The target is thioredoxin, a protein from bacteria.

Target sequence: MQEQTTTIECESCNKSNRVPLARLKDKPKCGECGALLPLGGGPITITDDNFDTVVSTSPVPVVVDFWAPWCGPCRMIGPVLEQIAGEKPFDVLVAKLNVDENPRTAARFQVRSIPMLVAFHDGEALDSQVGALPPASMRTWVDRVINRARAA

Starting antibody, with HC the heavy-chain and LC the light-chain variable domain, each numbered sequentially from its first residue: VH: QVQLVQSGAEVKKPGSSVKVSCKASGGTFNNDTISWVRQAPGQGLEWMGGIFPVYDAVNYAQKFQGRVTITADESTSTAYMELSSLRSEDTAVYYCARLNWYARLLPDEDDEDVGIWGQGTTVTVSS VL: QSALTQPASVSASPGQSITISCTGTSSNVGYGRLVSWYQQHPGKAPKLLIFDVSFRASGVSHRFSGSKSGNTASLTISGLQAEDEADYYCASPDTNDQWVFGTGTKVTVL

The structures here are computed models, and the effects on binding, however reasonable they sound, are predictions that no experiment has tested.

## Trial 1: HC Y55K + LC Y31F + LC D97Y

The first candidate carried three swaps. HC Y55, in CDR-H2, packed on target M76, I77, V80 and P135, and its side chain hydrogen-bonded to the backbone of L133. LC Y31, in CDR-L1, packed on target W70 and hydrogen-bonded to the backbone of P69. LC D97, in CDR-L3, formed a salt bridge with target R75.

Predicted binding was improved, so this candidate became the reference. The modelled pose shifted. K55 now made a salt bridge with target D127 and packed on Q129 and W141. F31 packed on G72, R75 and M76, with a backbone hydrogen bond to R75. Y97 packed on M76, A132, L133, P134 and P135, and its side chain hydrogen-bonded to the backbone of L133. A likely reason is that lysine's positive charge suited D127 while a ring at LC 97 suited a mostly nonpolar patch, but the three swaps cannot be separated.

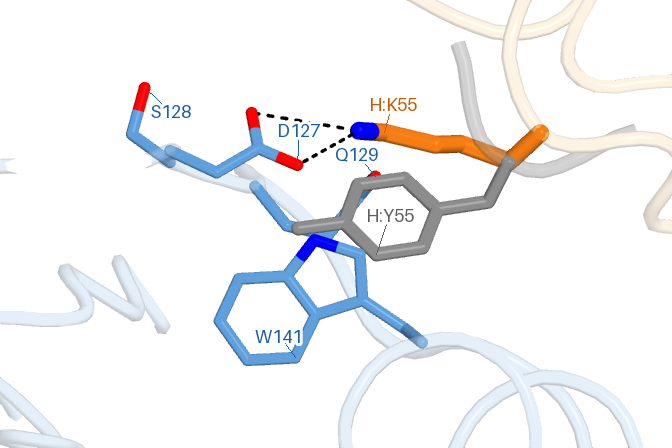
HC Y55K with target D127, S128, Q129 and W141; the old side chain is gray, the new one orange and the target blue. Here and below, any dashes link polar atoms that lie close in one sampled model; a bond that most other predictions lack is treated as absent in the text.

## Trial 2: HC A57V + HC L105Q + LC Y97I

Starting from the new reference, this candidate changed three loops. HC A57, in CDR-H2, made only slight contact with target L133, P134 and S137. HC L105, in CDR-H3, was buried against W70, V99, V111, R112 and I114, and its backbone paired with that of R112. LC Y97 covered the patch from M76 to P135 described above.

The candidate was inferior by the score, and by a wide margin; the reference stayed. The model gave no trustworthy placement for the variant, so its new contacts cannot be read. One plausible inference is that glutamine brought a polar group into the nonpolar surroundings of L105, though the other two swaps may have contributed.

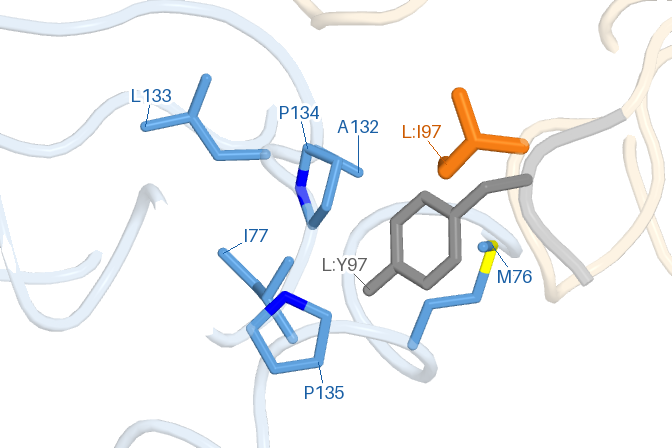
LC Y97I, laid onto the earlier pose, with target M76, I77, A132, L133, P134 and P135.

## Trial 3: HC W101Y + LC D94E + LC Y97A

HC W101, in CDR-H3, packed on target A132 and shared a backbone hydrogen bond with it. LC D94, in CDR-L3, only grazed M76. LC Y97 was again changed, this time to a side chain with almost no reach.

A large predicted loss followed, and the reference was kept. Here too the model was unsure of the binding pose, which leaves no contacts to compare. Alanine is far too small to cover what the tyrosine ring covered, and that probably mattered, but the candidate does not isolate it from W101Y or D94E.

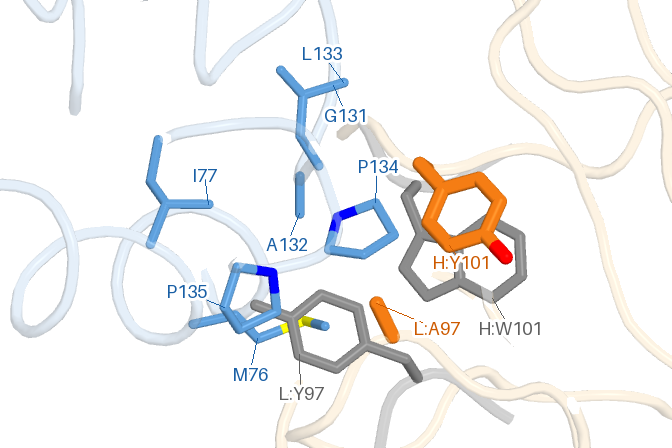
LC Y97A and HC W101Y with target M76, I77, G131, A132, L133, P134 and P135.

## Trial 4: HC R104I + HC D108N

Both swaps lay in CDR-H3. HC R104 made marginal contact with target W70, R112 and S113. HC D108 formed a salt bridge with target R112.

This candidate was predicted to weaken binding, and the reference stood. The pose moved: I104 packed on W70, C71 and P73 and gained a backbone hydrogen bond with I114, while N108 kept no steady contact. HC Y102 also lost its packing on S113 and V130. Asparagine has no charge to offer R112, so the lost salt bridge may have outweighed the new nonpolar packing.

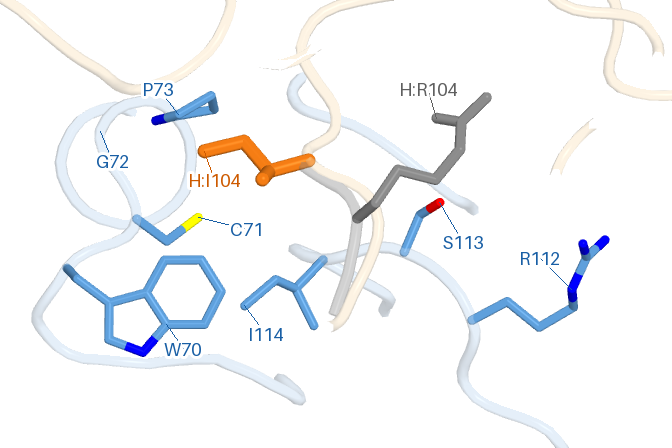
HC R104I with target W70, C71, G72, P73, R112, S113 and I114.

## Trial 5: HC K55A + HC D56L

These neighbors sit in CDR-H2. HC K55 held the salt bridge with target D127 and packed on Q129 and W141. HC D56 had no steady contact with the target.

By the score the candidate was far inferior to the reference, which was retained. No confident pose emerged, so what A55 and L56 touched is unknown. Alanine removes both the charge and the length that let K55 reach D127, a reasonable explanation for at least part of the predicted loss; the share due to D56L is unresolved.

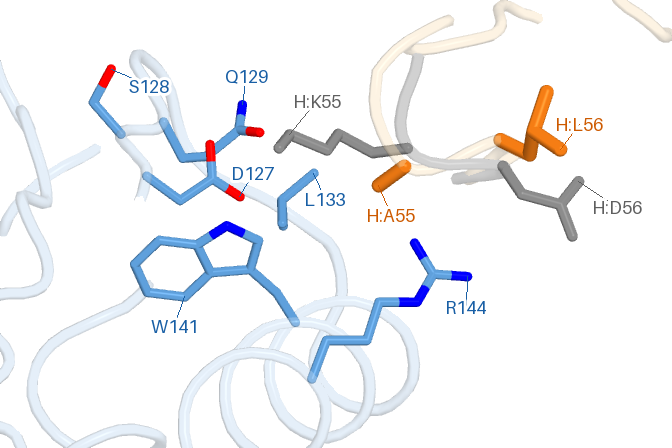
HC K55A and HC D56L, laid onto the earlier pose, with target D127, S128, Q129, L133, W141 and R144.

## Trial 6: HC A103G + LC F31S + LC Y97D

HC A103, in CDR-H3, packed on target W70 and paired through its backbone with I114. LC F31 packed on G72, R75 and M76 and made a backbone hydrogen bond to R75. LC Y97, on its largely nonpolar patch, became the aspartate found in the starting antibody.

Binding was predicted to be much weaker, and the reference did not change. The model could not place this candidate reliably. Two aromatic rings were lost at once, which plausibly stripped away much of the light chain's packing, although A103G may also have played a part.

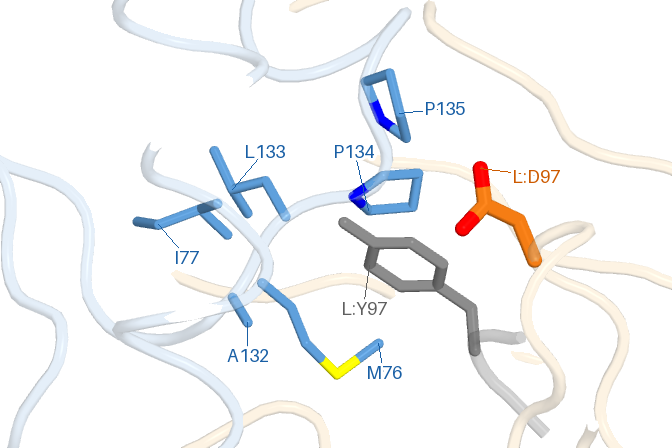
LC Y97D with target M76, I77, A132, L133, P134 and P135.

## Trial 7: HC R104G + LC R33H

HC R104 touched target W70, R112 and S113 only lightly. LC R33, in CDR-L1, packed on W70.

The result was a large predicted loss, leaving the reference in place. G104 stayed near the same three residues, and H33 kept just a slight contact with W70. Elsewhere, HC E109 gained a salt bridge with R112, evidently without rescuing the candidate. Histidine is shorter than arginine, so weaker cover over W70 is one possible cause; the flexibility of glycine at HC 104 is not ruled out.

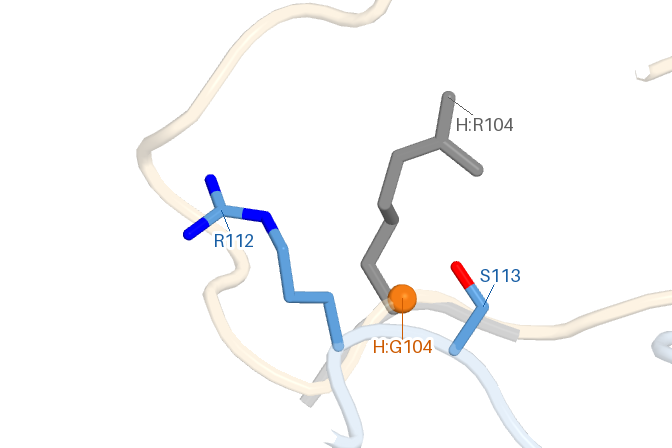
HC R104G with target R112 and S113.

## Trial 8: HC Y102W + HC R104N + LC D94G

HC Y102, in CDR-H3, packed on target S113 and V130. HC R104 and LC D94 were both peripheral, the first near W70, R112 and S113, the second near M76.

Predicted binding was greatly reduced, and the reference held. Yet W102 kept both of its predecessor's contacts and added G131, while N104 and G94 retained the same light touches. The contacts therefore do not explain the size of the loss, and no single swap can be blamed.

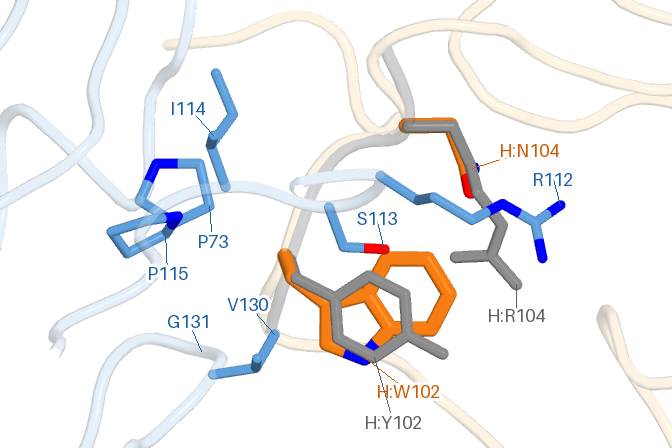
HC Y102W and HC R104N with target P73, R112, S113, I114, P115, V130 and G131.

## Trial 9: LC G32I + LC D94Y + LC Y97D

All three swaps were in the light chain. LC G32, in CDR-L1, brushed target G72, and LC D94 brushed M76. LC Y97 packed on M76, A132, L133, P134 and P135, with its side-chain hydrogen bond to the backbone of L133.

The candidate proved far inferior by the score, so the reference remained. Its pose was not modelled with confidence. Aspartate's charge is a poor match for the nonpolar side chains around position 97, a likely contributor here as in trial 6, but bulky isoleucine and tyrosine also arrived at positions that had been near the target.

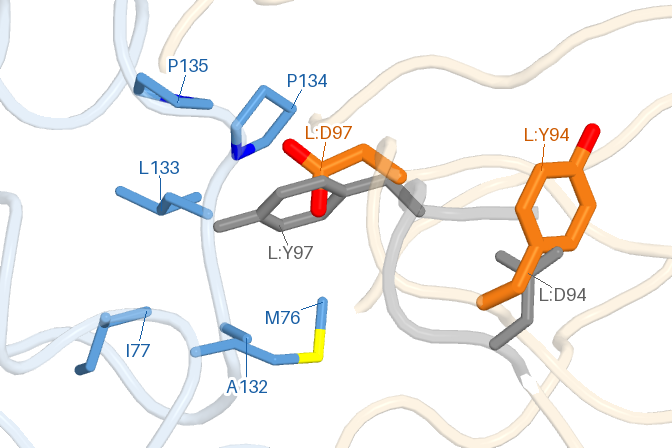
LC Y97D and LC D94Y with target M76, I77, A132, L133, P134 and P135.

## Trial 10: HC Y102M + LC F31Y

HC Y102 packed on target S113 and V130. LC F31 packed on G72, R75 and M76 and made its backbone hydrogen bond to R75; this swap restored the starting residue.

A predicted loss resulted, a plain one rather than a large one, and the reference was unchanged. M102 still packed on S113 and V130, and Y31 reproduced every contact of F31. Nothing in the contacts accounts for the loss.

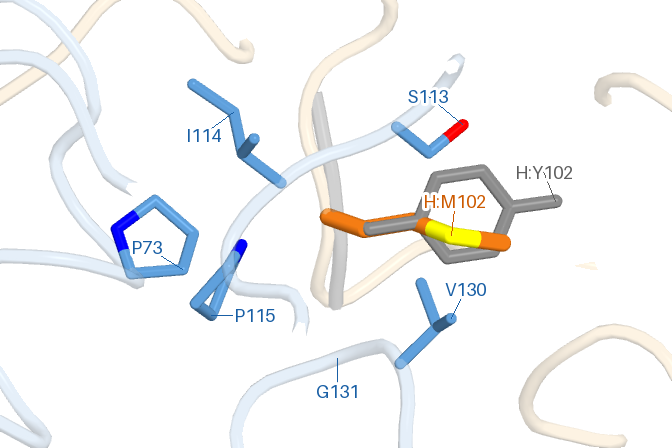
HC Y102M with target P73, S113, I114, P115, V130 and G131.

## Trial 11: HC A103F + HC L105F

Two CDR-H3 residues became phenylalanine. HC A103 packed on target W70 and paired with the backbone of I114. HC L105 packed on W70, V99, V111, R112 and I114 and paired with the backbone of R112.

The candidate was predicted to weaken binding severely, and the reference stayed. Both backbone pairings survived, and F103 still met W70. F105, however, lost W70 and V99 while picking up S113. The larger, stiffer rings may have fitted poorly where alanine and leucine had sat snugly, though the two swaps were not tested apart.

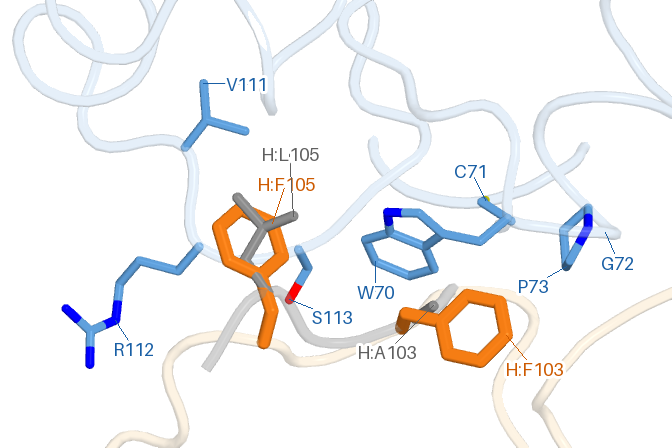
HC L105F and HC A103F with target W70, C71, G72, P73, V111, R112 and S113.

## Trial 12: HC D56V + HC L105V + HC D108N

HC D56 had no steady target contact. HC L105 was the nonpolar anchor just described, and HC D108 formed the salt bridge with target R112.

Predicted binding was reduced, plainly but not drastically, and the reference was kept. V56 again touched nothing steadily. V105 kept its backbone bond with R112 but packed only on R112 and I114, and N108 merely grazed R112. HC A103 also lost its packing on W70. A shorter side chain at 105 and a missing charge at 108 both fit the loss, and their shares are unknown.

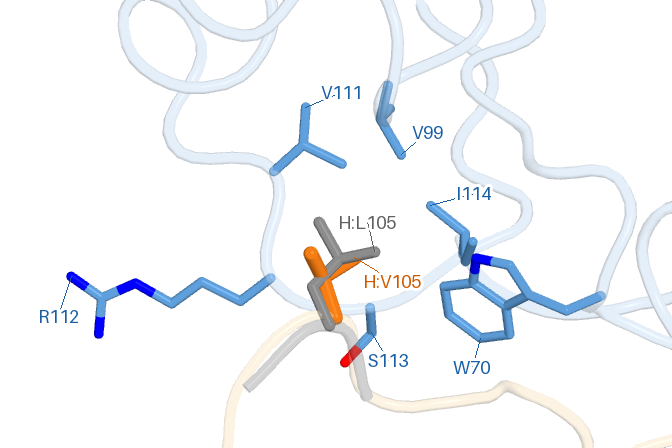
HC L105V with target W70, V99, V111, R112, S113 and I114.

## Trial 13: LC F31Y + LC Y97F

LC F31 packed on target G72, R75 and M76, with its backbone hydrogen bond to R75. LC Y97 packed on M76, A132, L133, P134 and P135, and its hydroxyl-bearing side chain hydrogen-bonded to the backbone of L133.

This candidate was superior by the score and became the new reference. Y31 kept all of F31's contacts. F97 gave up the hydrogen bond and P135 but still packed on M76, A132, L133 and P134. In the heavy chain, Y102 gained packing on G131 and R104 a hydrogen bond to S113. The less polar ring of phenylalanine may suit this greasy patch better, although F31Y came with it.

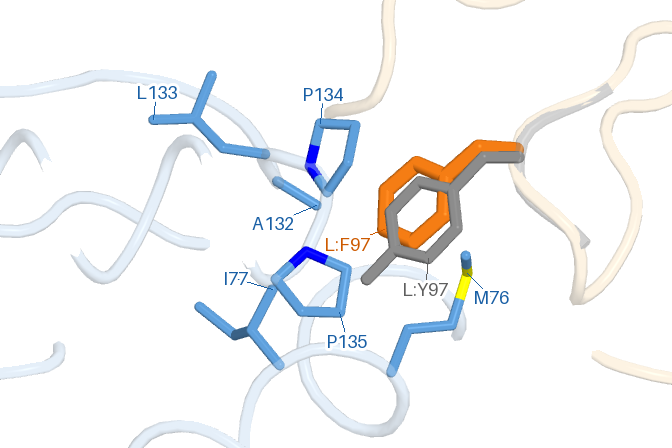
LC Y97F with target M76, I77, A132, L133, P134 and P135.

## Trial 14: HC D111A + LC F97L

HC D111, in CDR-H3, formed a salt bridge with target R112. LC F97 packed on M76, A132, L133 and P134.

A large predicted loss was recorded against the new reference, which stayed. A111 made no steady contact, L97 reached only M76 and P134, and HC R104 lost its hydrogen bond to S113. The missing negative charge opposite R112 and the smaller, non-aromatic side chain at LC 97 are both credible causes, and the candidate does not tell them apart.

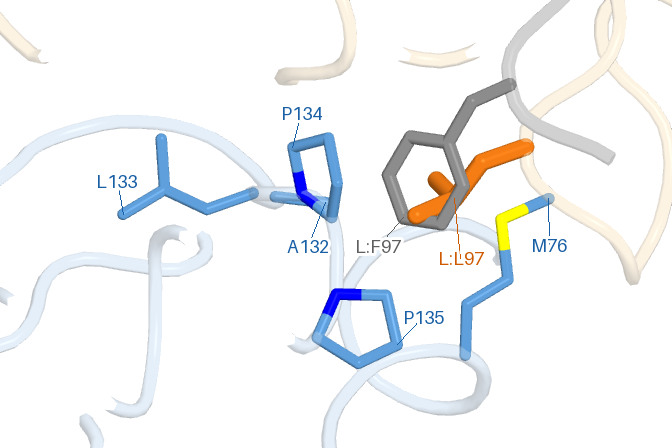
LC F97L with target M76, A132, L133, P134 and P135.

## Trial 15: HC W101F + HC Y102F

HC W101 packed on target A132 and shared a backbone hydrogen bond with it. HC Y102 packed on S113, V130 and G131.

Predicted binding was essentially unchanged, and the reference was not replaced. F101 and F102 reproduced the old contacts in full. This suggests that an aromatic ring was enough at both positions, without tryptophan's extra size or tyrosine's hydroxyl, unless two opposite effects cancelled.

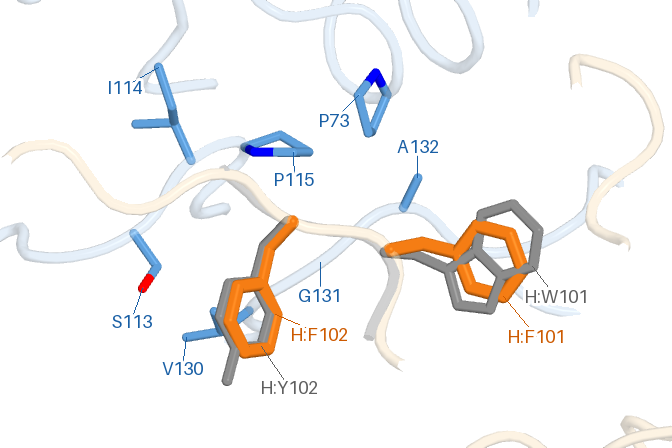
HC Y102F and HC W101F with target P73, S113, I114, P115, V130, G131 and A132.

## The final design

The best design was the candidate from trial 13. It differed from the starting antibody at just two positions, HC Y55K and LC D97F, since LC 31 had returned to tyrosine. Its predicted gain over the start was large, and its interface was modelled with confidence.

Final antibody, HC and LC: VH: QVQLVQSGAEVKKPGSSVKVSCKASGGTFNNDTISWVRQAPGQGLEWMGGIFPVKDAVNYAQKFQGRVTITADESTSTAYMELSSLRSEDTAVYYCARLNWYARLLPDEDDEDVGIWGQGTTVTVSS VL: QSALTQPASVSASPGQSITISCTGTSSNVGYGRLVSWYQQHPGKAPKLLIFDVSFRASGVSHRFSGSKSGNTASLTISGLQAEDEADYYCASPDTNFQWVFGTGTKVTVL

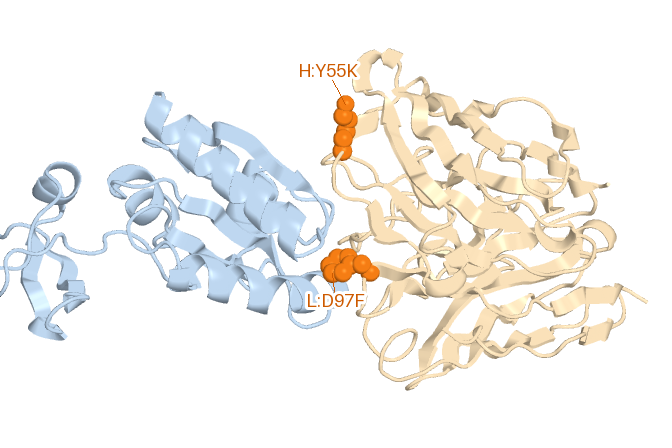
The whole final complex, with the target pale blue, the binder pale orange and the side chains that differ from the start shown as orange spheres.

## What this target wants from a binder

The predictions favor an aromatic side chain at LC 97, facing target M76, A132, L133 and P134. Phenylalanine and tyrosine both appeared in improved candidates, whereas aspartate, alanine, isoleucine and leucine appeared only in inferior ones after the first pose shift, always with other swaps.

Target R112 appears to call for negative charge. HC D108 and D111 both formed salt bridges with it, and every candidate that neutralized either one lost ground. HC R104 is a puzzle: it sits near R112 with the same charge, yet candidates replacing it with isoleucine, glycine or asparagine all fared worse.

At HC 105, leucine is favored among target W70, V99, V111, R112 and I114; polar, shorter and aromatic replacements all came in losing combinations. Small alanine at HC 103 is likewise the safer choice, as glycine and phenylalanine were both in losing candidates. HC 101 and 102 seem to need rings, and phenylalanine served at both, but tyrosine at 101 and tryptophan at 102 came with losses not traced to them.

At LC 31, tyrosine and phenylalanine made the same contacts, while serine was part of a large loss. LC R33 is best kept for its packing on W70. Lysine at HC 55 is supported by one gain and by the loss when it became alanine, but its salt bridge with D127 is not among the final model's confident contacts, so that lesson is tentative.